Side-chain swaps in a minibinder for a BON domain-containing protein

The target, a BON domain-containing protein from Actinomycetota: MNASGPSTYQLRVDGHLDDHWSTLLGNLTVTREHDGTSTLTGPLADQAQLHAVLATLRDIGATILSLGVSEPAAENSR

The starting binder, 90 residues long: MNIPNPEDVQVFIFYEGDLVHIYVIFPKPLSEEFRNKVRSILEKYKVEAIEEFIGPRLILLGFKRSYKKAIESLKKLFKEYGLKIEEREQ

A model of the two together, with the target as the first chain:
């Protein structure tokens, strides 16, 4: 069932990530923050994609500061 | 404590099909004592992990969710260290 769409994730990492990592990081949007961190935001289809993102961040030496998960907007009807 | 700011540590337990995935995200290095306790629980229950990475700032575990005693022991360990657990069925 995909009517609700996948969960949206927010990852904060220490340091600025080169934009070319987006493809290897599940096509998450990479935003360089003014405080010297980077934010990766977007949907991931399943747990395997989330795991691969975390493992890739580990492999490139990034320090993960936090992970957030948001439910799809359609499932949060008011 | 060996985890100087437990409020900054995130523990996620995600269930997907017959698997459980456990992620511990820690901006400062996890102590060797904590990491060894995680390893000891997996060994005690002979967990056959599909994924097992236990590093200083990140733990990634994947194994069959039928290992209920191992999951319960890991949750107890995390709670003993003051870590908050976010548990989700995917």
């Amino acid at each position: 069932m995909n009517a609700s769409g996948p969960s949206t994730y927010q990852l904060r990492v220490d340091g600025h990530l080169d934009d070319h990592w987006s493809t290897l990081l599940g096509n998450l949007t990479v935003t360089r923050e003014h405080d010297g961190t980077s934010t990766l935001t977007g949907p991931l289809a399943d747990q395997a994609q989330l795991h691969a993102v975390l493992a890739t961040l580990r492999d490139i030496g990034a320090t993960i500061l936090s992970l957030g998960v948001s439910e799809p907007a359609a499932e949060n009807s008011r | 404590m060996n985890i100087p700011n437990p409020e900054d540590v995130q523990v996620f337990i995600f269930y997907e099909g017959d698997l459980v995935h456990i992620y511990v995200i820690f901006p400062k290095p996890l102590s060797e004592e904590f990491r060894n306790k995680v390893r000891s629980i997996l060994e005690k229950y002979k967990v056959e992990a599909i994924e097992e990475f236990i590093g200083p700032r990140l733990i990634l575990l994947g194994f069959k969710r039928s290992y209920k005693k191992a999951i319960e022991s890991l949750k107890k360990l995390f709670k003993e260290y003051g870590l908050k657990i976010e548990e989700r069925e995917q």

The target site combines a helix bearing Q47, L50, H51, L54, A55 and R58 with a loop and strand bearing I64, L65, S66, L67 and V69. The binder meets it mainly with side chains from its own strands. All structures and binding effects here come from computation rather than measurement. Each mutant is made from the best design so far, and its swaps carry forward only if it improves on that design.

1. Problem: Explain what L60Y and Q90L do to binding. Solution: They greatly impair predicted binding. Binder strand residue L60 rests on target L54 and A55, while loop residue Q90 hydrogen-bonds to target Y9 and Q47. The mutant cannot be placed reliably, so crowding by tyrosine and the loss of glutamine's bonds are only possible causes.

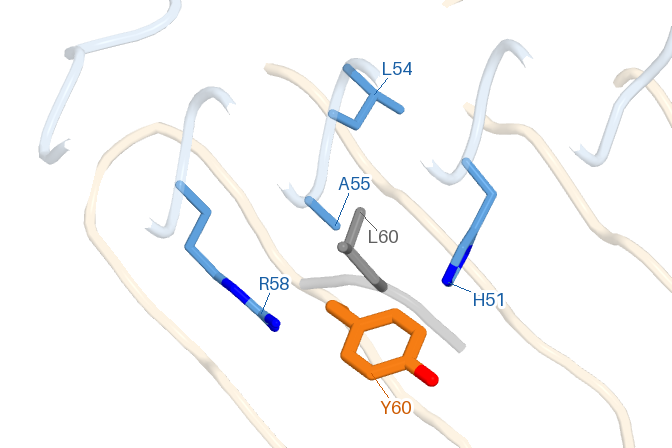
L60Y, with the old side chain gray, the new one orange, and target H51, L54, A55 and R58 blue. The close-ups each come from a single predicted structure, whose polar contacts are dashed; a bond that most other predictions lack is treated as absent in the text.

2. Problem: How does the F14A, F26I mutant stack up against the best design so far? Solution: Far behind it in predicted binding. On the binder's first strand, F14 covers target Q47 and L50; on the second, F26 only grazes target I64. No dependable complex emerges, though alanine would plausibly leave a gap where the F14 ring sits.

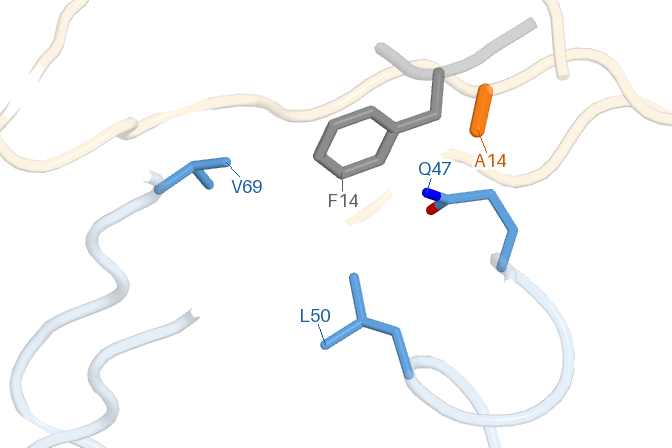
F14A beside target Q47, L50 and V69.

3. Problem: Could Q10Y with F53E boost affinity? Solution: No, predicted binding falls. Binder Q10 touches target S66 and hydrogen-bonds to the L67 backbone, whereas tyrosine finds no lasting partner. Binder E53 adds a salt bridge to target R58, which phenylalanine simply leans on, but binder E51 loses its own. Either swap could be responsible.

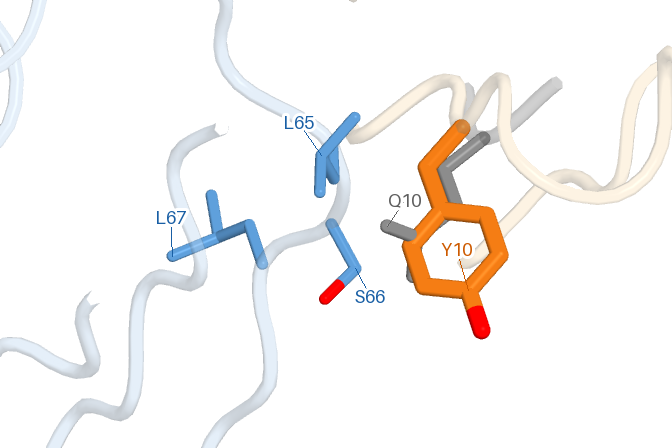
Q10Y beside target L65, S66 and L67.

4. Problem: Is the Q10S, L60M mutant predicted to be an improvement? Solution: No, it is roughly equal. Serine gives up glutamine's hold on the target strand. Flexible methionine keeps leucine's contacts with target L54 and A55 and also reaches H51 and R58. A loss and a gain may cancel, or both may be small.

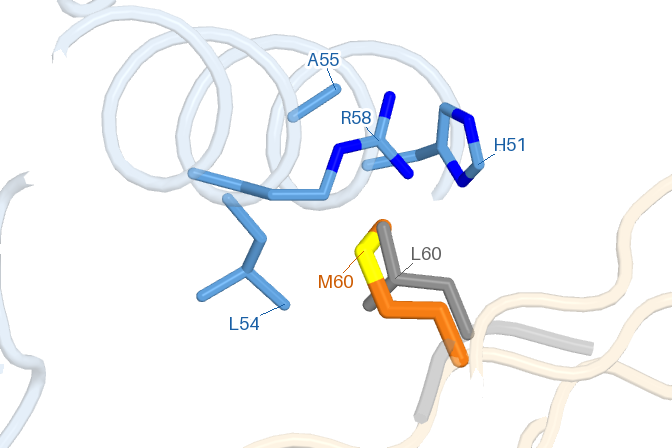
L60M facing target H51, L54, A55 and R58.

5. Problem: So if we introduce F12S and L60I, does binding go down? Solution: Yes, it is predicted to drop. Serine removes the binder ring lying on target L67, and isoleucine changes the shape facing target L54 and A55. Poorer hydrophobic packing is a reasonable guess, but the mutant's placement is too uncertain to tell.

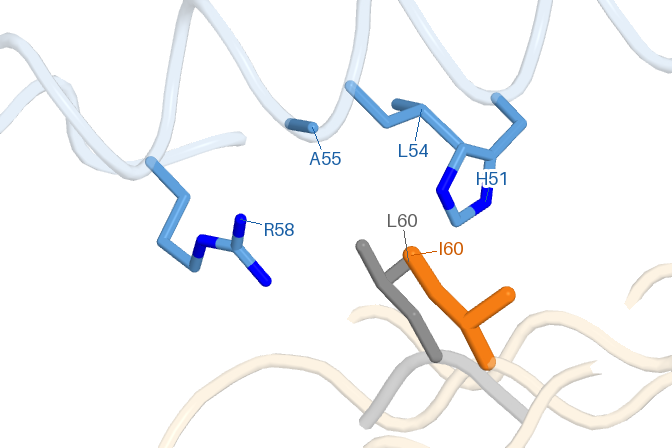
L60I facing target H51, L54, A55 and R58.

6. Problem: Explain what H21Y and G62A do to binding. Solution: They greatly enhance predicted binding, and both carry forward. On the binder's second strand, H21 touches only target Q47, while the longer tyrosine spans Q47 and H51. Binder A62 brushes target H51, where glycine has no steady contact, and may also stiffen the fourth strand. Fuller coverage of the helix could explain the gain, but neither swap is tested alone.

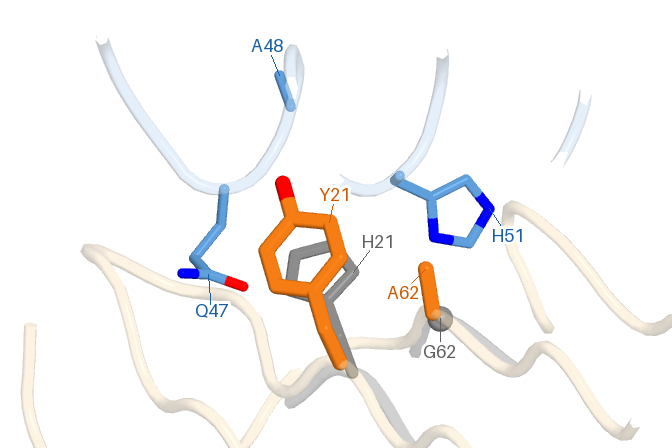
H21Y and G62A near target Q47, A48 and H51.

7. Problem: How does the E51D, L58N mutant compare with the best design so far? Solution: Roughly level in predicted binding. On the binder's third strand, D51 keeps glutamate's salt bridge to target R58 and adds a hydrogen bond to target H51. Binder N58 bonds to the target I64 backbone but loses leucine's packing against R58, perhaps offsetting the new bonds.

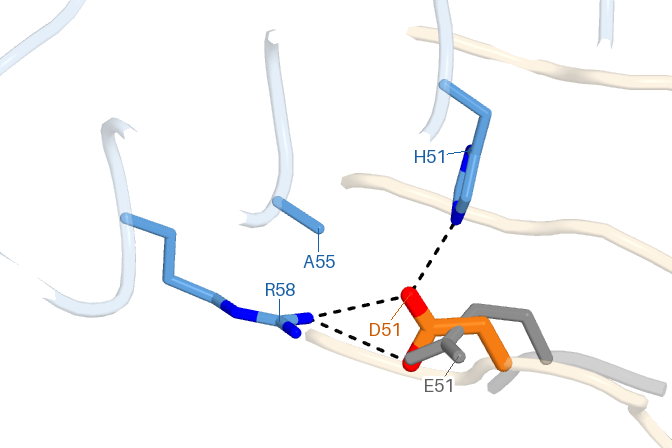
E51D near target H51, A55 and R58.

8. Problem: Could L60I with E86P strengthen binding? Solution: No, it is expected to weaken it. Binder I60 keeps target L54 but loses A55, suggesting that branching close to the backbone fits less well here. Proline drops binder E86's faint contact with target V69 and may also distort the fifth strand.

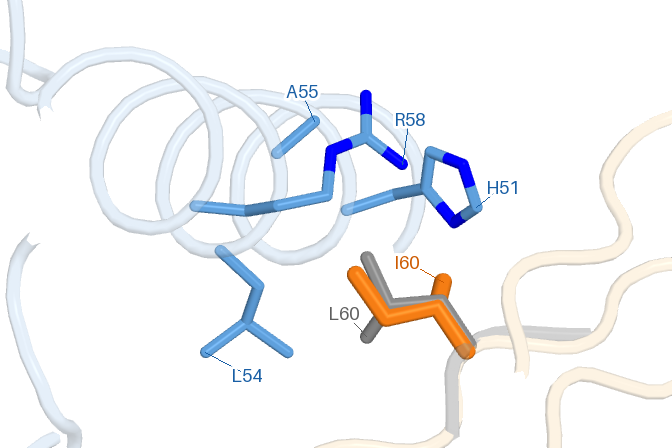
L60I beside target H51, L54, A55 and R58.

9. Problem: Would you expect the F26S, E51D mutant to be an improvement? Solution: Yes, it is a predicted improvement, and both swaps are kept. Binder D51 again holds target R58 and gains a hydrogen bond to target H51, as does binder Y23. Binder S26, like phenylalanine, merely skims target I64. The shorter acid seems to suit this polar patch, although serine may contribute in ways the contacts do not show.

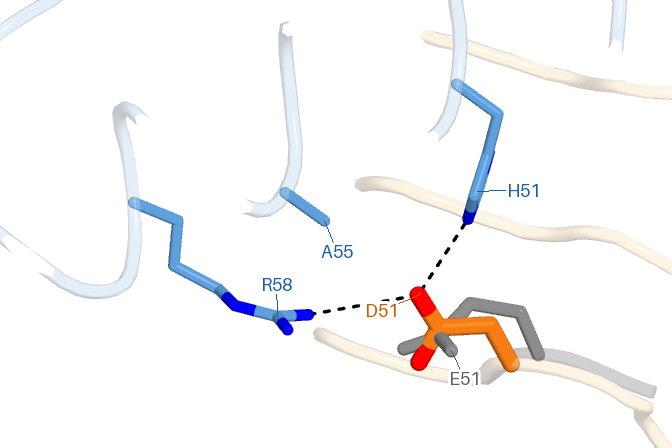
E51D facing target H51, A55 and R58.

10. Problem: If we introduce F14H and Y23F, does binding go down? Solution: Yes, predicted binding drops. Binder H14 gains a hydrogen bond to target Q47 but loses phenylalanine's contacts with L50 and V69. Binder F23 still lies on target L50, H51 and L54, but has no hydroxyl to bond with H51. Added polarity at one position and lost polarity at the other may both matter.

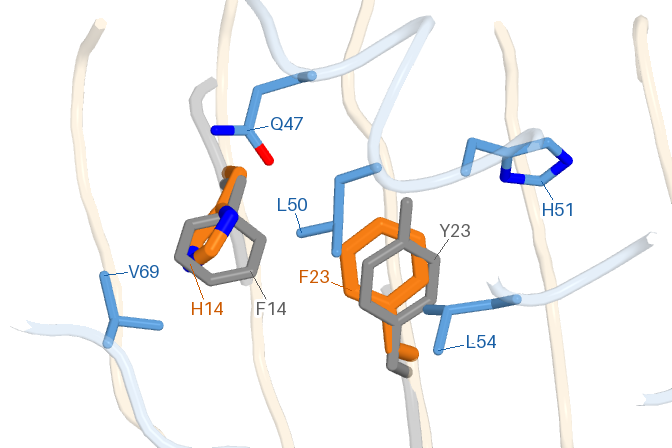
Y23F and F14H among target Q47, L50, H51, L54 and V69.

11. Problem: Explain the effect of D51Y and L58W on binding. Solution: They severely impair predicted binding. Binder Y51 trades aspartate's salt bridge to target R58 for a hydrogen bond, and no longer bonds to target H51. Binder W58 adds target L57 to leucine's R58 and I64, but binder L60 loses target A55. The large rings may disturb the fit even as they reach new partners.

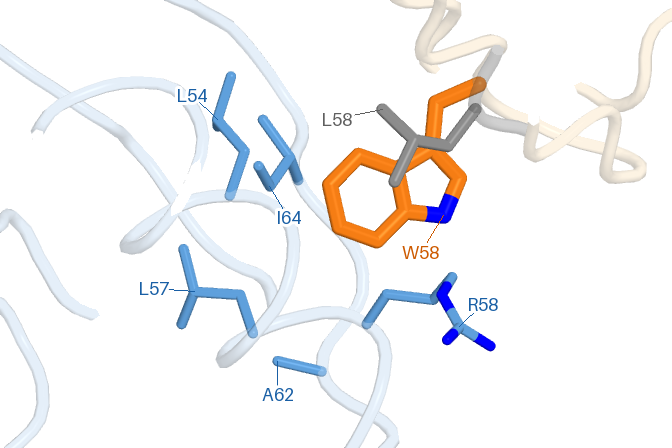
L58W among target L54, L57, R58, A62 and I64.

12. Problem: Where does the F12Y, F53D mutant stand against the best design so far? Solution: About level in modelled binding. Binder Y12 keeps the ring contacts with target L67 and V69 and adds a bond to the L67 backbone. Binder D53 stays against target R58 and forms a salt bridge. Such polar bonds may only repay the cost of shedding water.

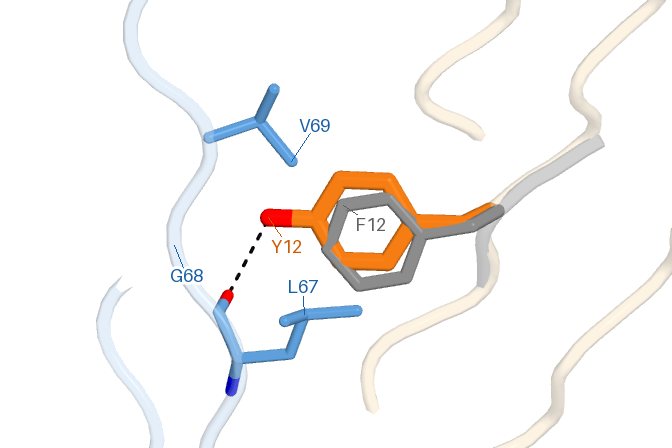
F12Y beside target L67, G68 and V69.

13. Problem: Could F14V with F53I boost affinity? Solution: No, predicted binding stays level. Binder V14 keeps target Q47 but not L50 or V69, and I53 takes over the ring's contact with target R58. Binder Y23 loses its hydrogen bond and D51 its salt bridge. The contacts do not explain why these losses cost so little.

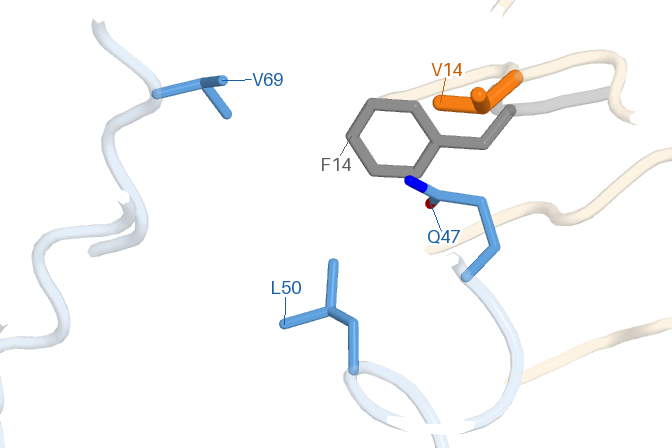
F14V beside target Q47, L50 and V69.

14. Problem: Is the F14Q, Q90L mutant predicted to improve on the best design so far? Solution: No, it is a large step backward. Binder Q14 hydrogen-bonds to target Q47 but leaves L50 and V69, while L90 touches target Q47 as glutamine does. Since valine at binder position 14 loses the same contacts without evident harm, polarity there, or leucine at 90, is the likelier cause.

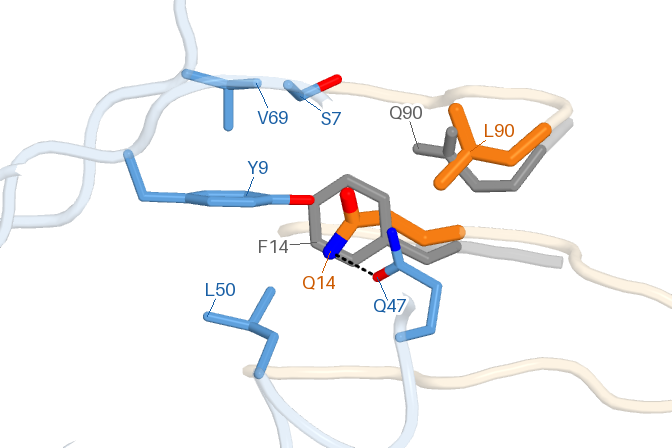
F14Q and Q90L near target S7, Y9, Q47, L50 and V69.

15. Problem: So with M1S and P27K, does binding go down? Solution: No, it is predicted to go up, and both swaps carry forward. In a binder loop, P27 hardly reaches target L65, whereas lysine lies against it, plausibly using its long hydrocarbon stem. Neither residue at binder position 1 steadily touches the target. That points toward K27 without isolating it.

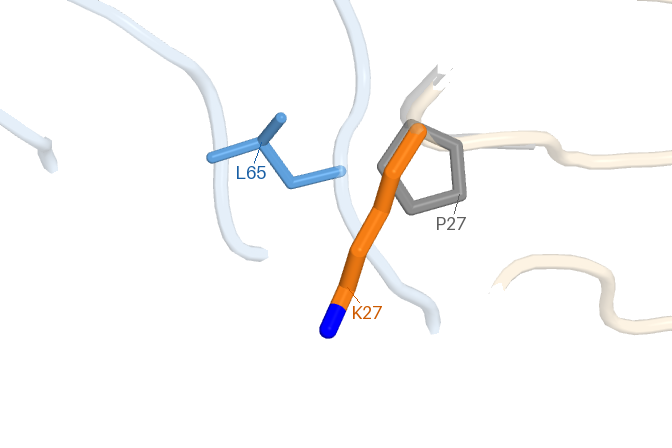
P27K beside target L65.

16. Problem: Explain what L58I and Q90Y do to binding. Solution: They leave predicted binding essentially unchanged. Binder I58 keeps target I64 but releases R58, which binder L60 now touches. Binder Y90 stays against target Q47 without glutamine's hydrogen bonds to Y9 and Q47, suggesting that those bonds are dispensable.

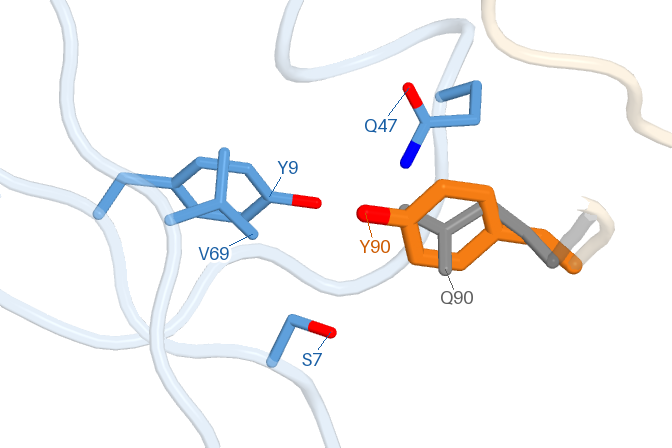
Q90Y near target S7, Y9, Q47 and V69.

17. Problem: How does the F53Y, Q90N mutant stack up? Solution: Roughly level with the best design so far in computed binding. Binder Y53 leans on target R58 just as phenylalanine does. The shorter N90 still touches target Q47 but loses the bonds to Y9 and Q47. Both positions appear to accept conservative swaps.

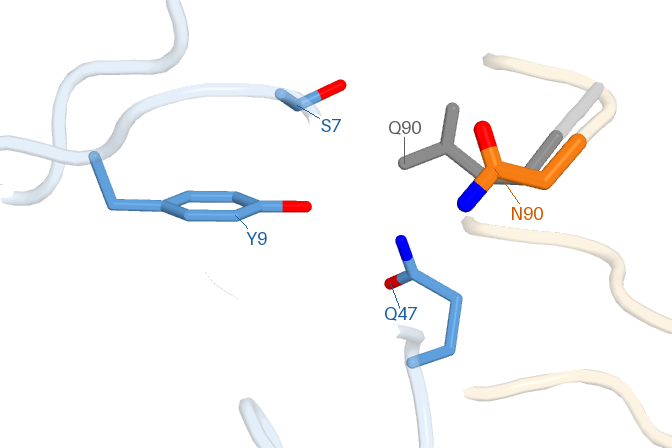
Q90N near target S7, Y9 and Q47.

18. Problem: Could I25Y with L58Y tighten binding? Solution: No, predicted binding falls sharply. Binder Y25 adds target L65 to isoleucine's I64 and L67. Binder Y58 keeps leucine's partners, reaches target T63 and bonds to the target A62 backbone. Yet binder L60 and R88 lose target A55 and V69, respectively, so the extra bulk may prop the surfaces apart.

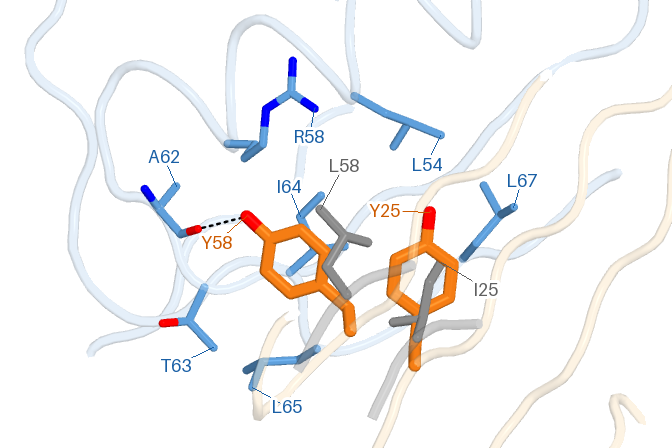
I25Y and L58Y among target R58, A62, T63, I64, L65 and L67.

19. Problem: Would the L60F, E86L mutant be an improvement? Solution: No, the prediction is a large step backward. Binder F60 keeps target A55 but trades L54 for H51. Binder D51 loses its salt bridge to target R58, and binder L58 its contact there. Binder position 86 has no steady partner before or after, so an ill-fitting ring at 60 is the more likely cause.

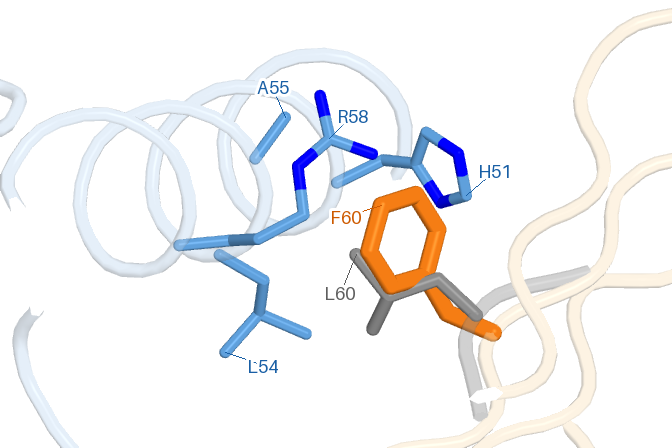
L60F facing target H51, L54, A55 and R58.

The best design overall is mutant 15, which carries M1S, H21Y, F26S, P27K, E51D and G62A. It is predicted to bind far better than the start, and its interface is modelled with confidence.

Its sequence: SNIPNPEDVQVFIFYEGDLVYIYVISKKPLSEEFRNKVRSILEKYKVEAIDEFIGPRLILLAFKRSYKKAIESLKKLFKEYGLKIEEREQ

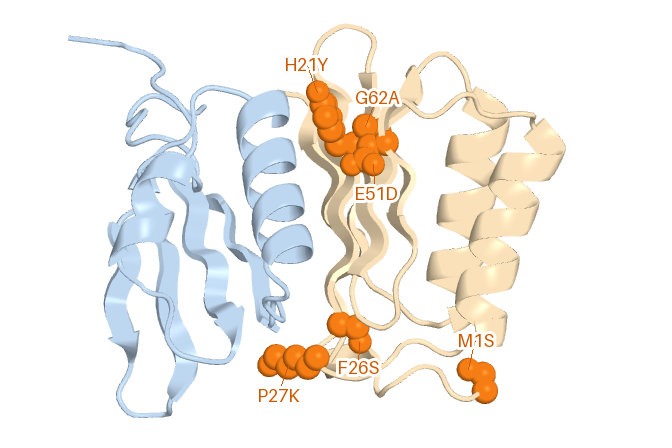
The final complex, with the target pale blue, the binder pale orange and side chains that differ from the start as orange spheres.

What does this target want from a binder? Along the target helix, the predictions favor binder Y21 across Q47 and H51, accompanied by binder A62, and binder Y23 over L50, H51 and L54. They favor a short acid, binder D51, linking target H51 and R58. Along the target strand and its adjoining loop, they favor hydrophobic F12 and I25 on the binder, with K27 reaching target L65. Because the swaps come in pairs, each single preference is an inference.

The predictions also favor a nonpolar side chain larger than alanine at binder position 14, leucine or methionine at 60, and a medium-sized residue at 58. Binder positions 53 and 90 are more permissive, though E53 and L90 appear only in poorer mutants. The changes they disfavor most consistently are polar residues at 14, isoleucine at 60, and aromatic rings at 58 or 60, with rings at 25 and 51 also suspect, even when they touch more of the target.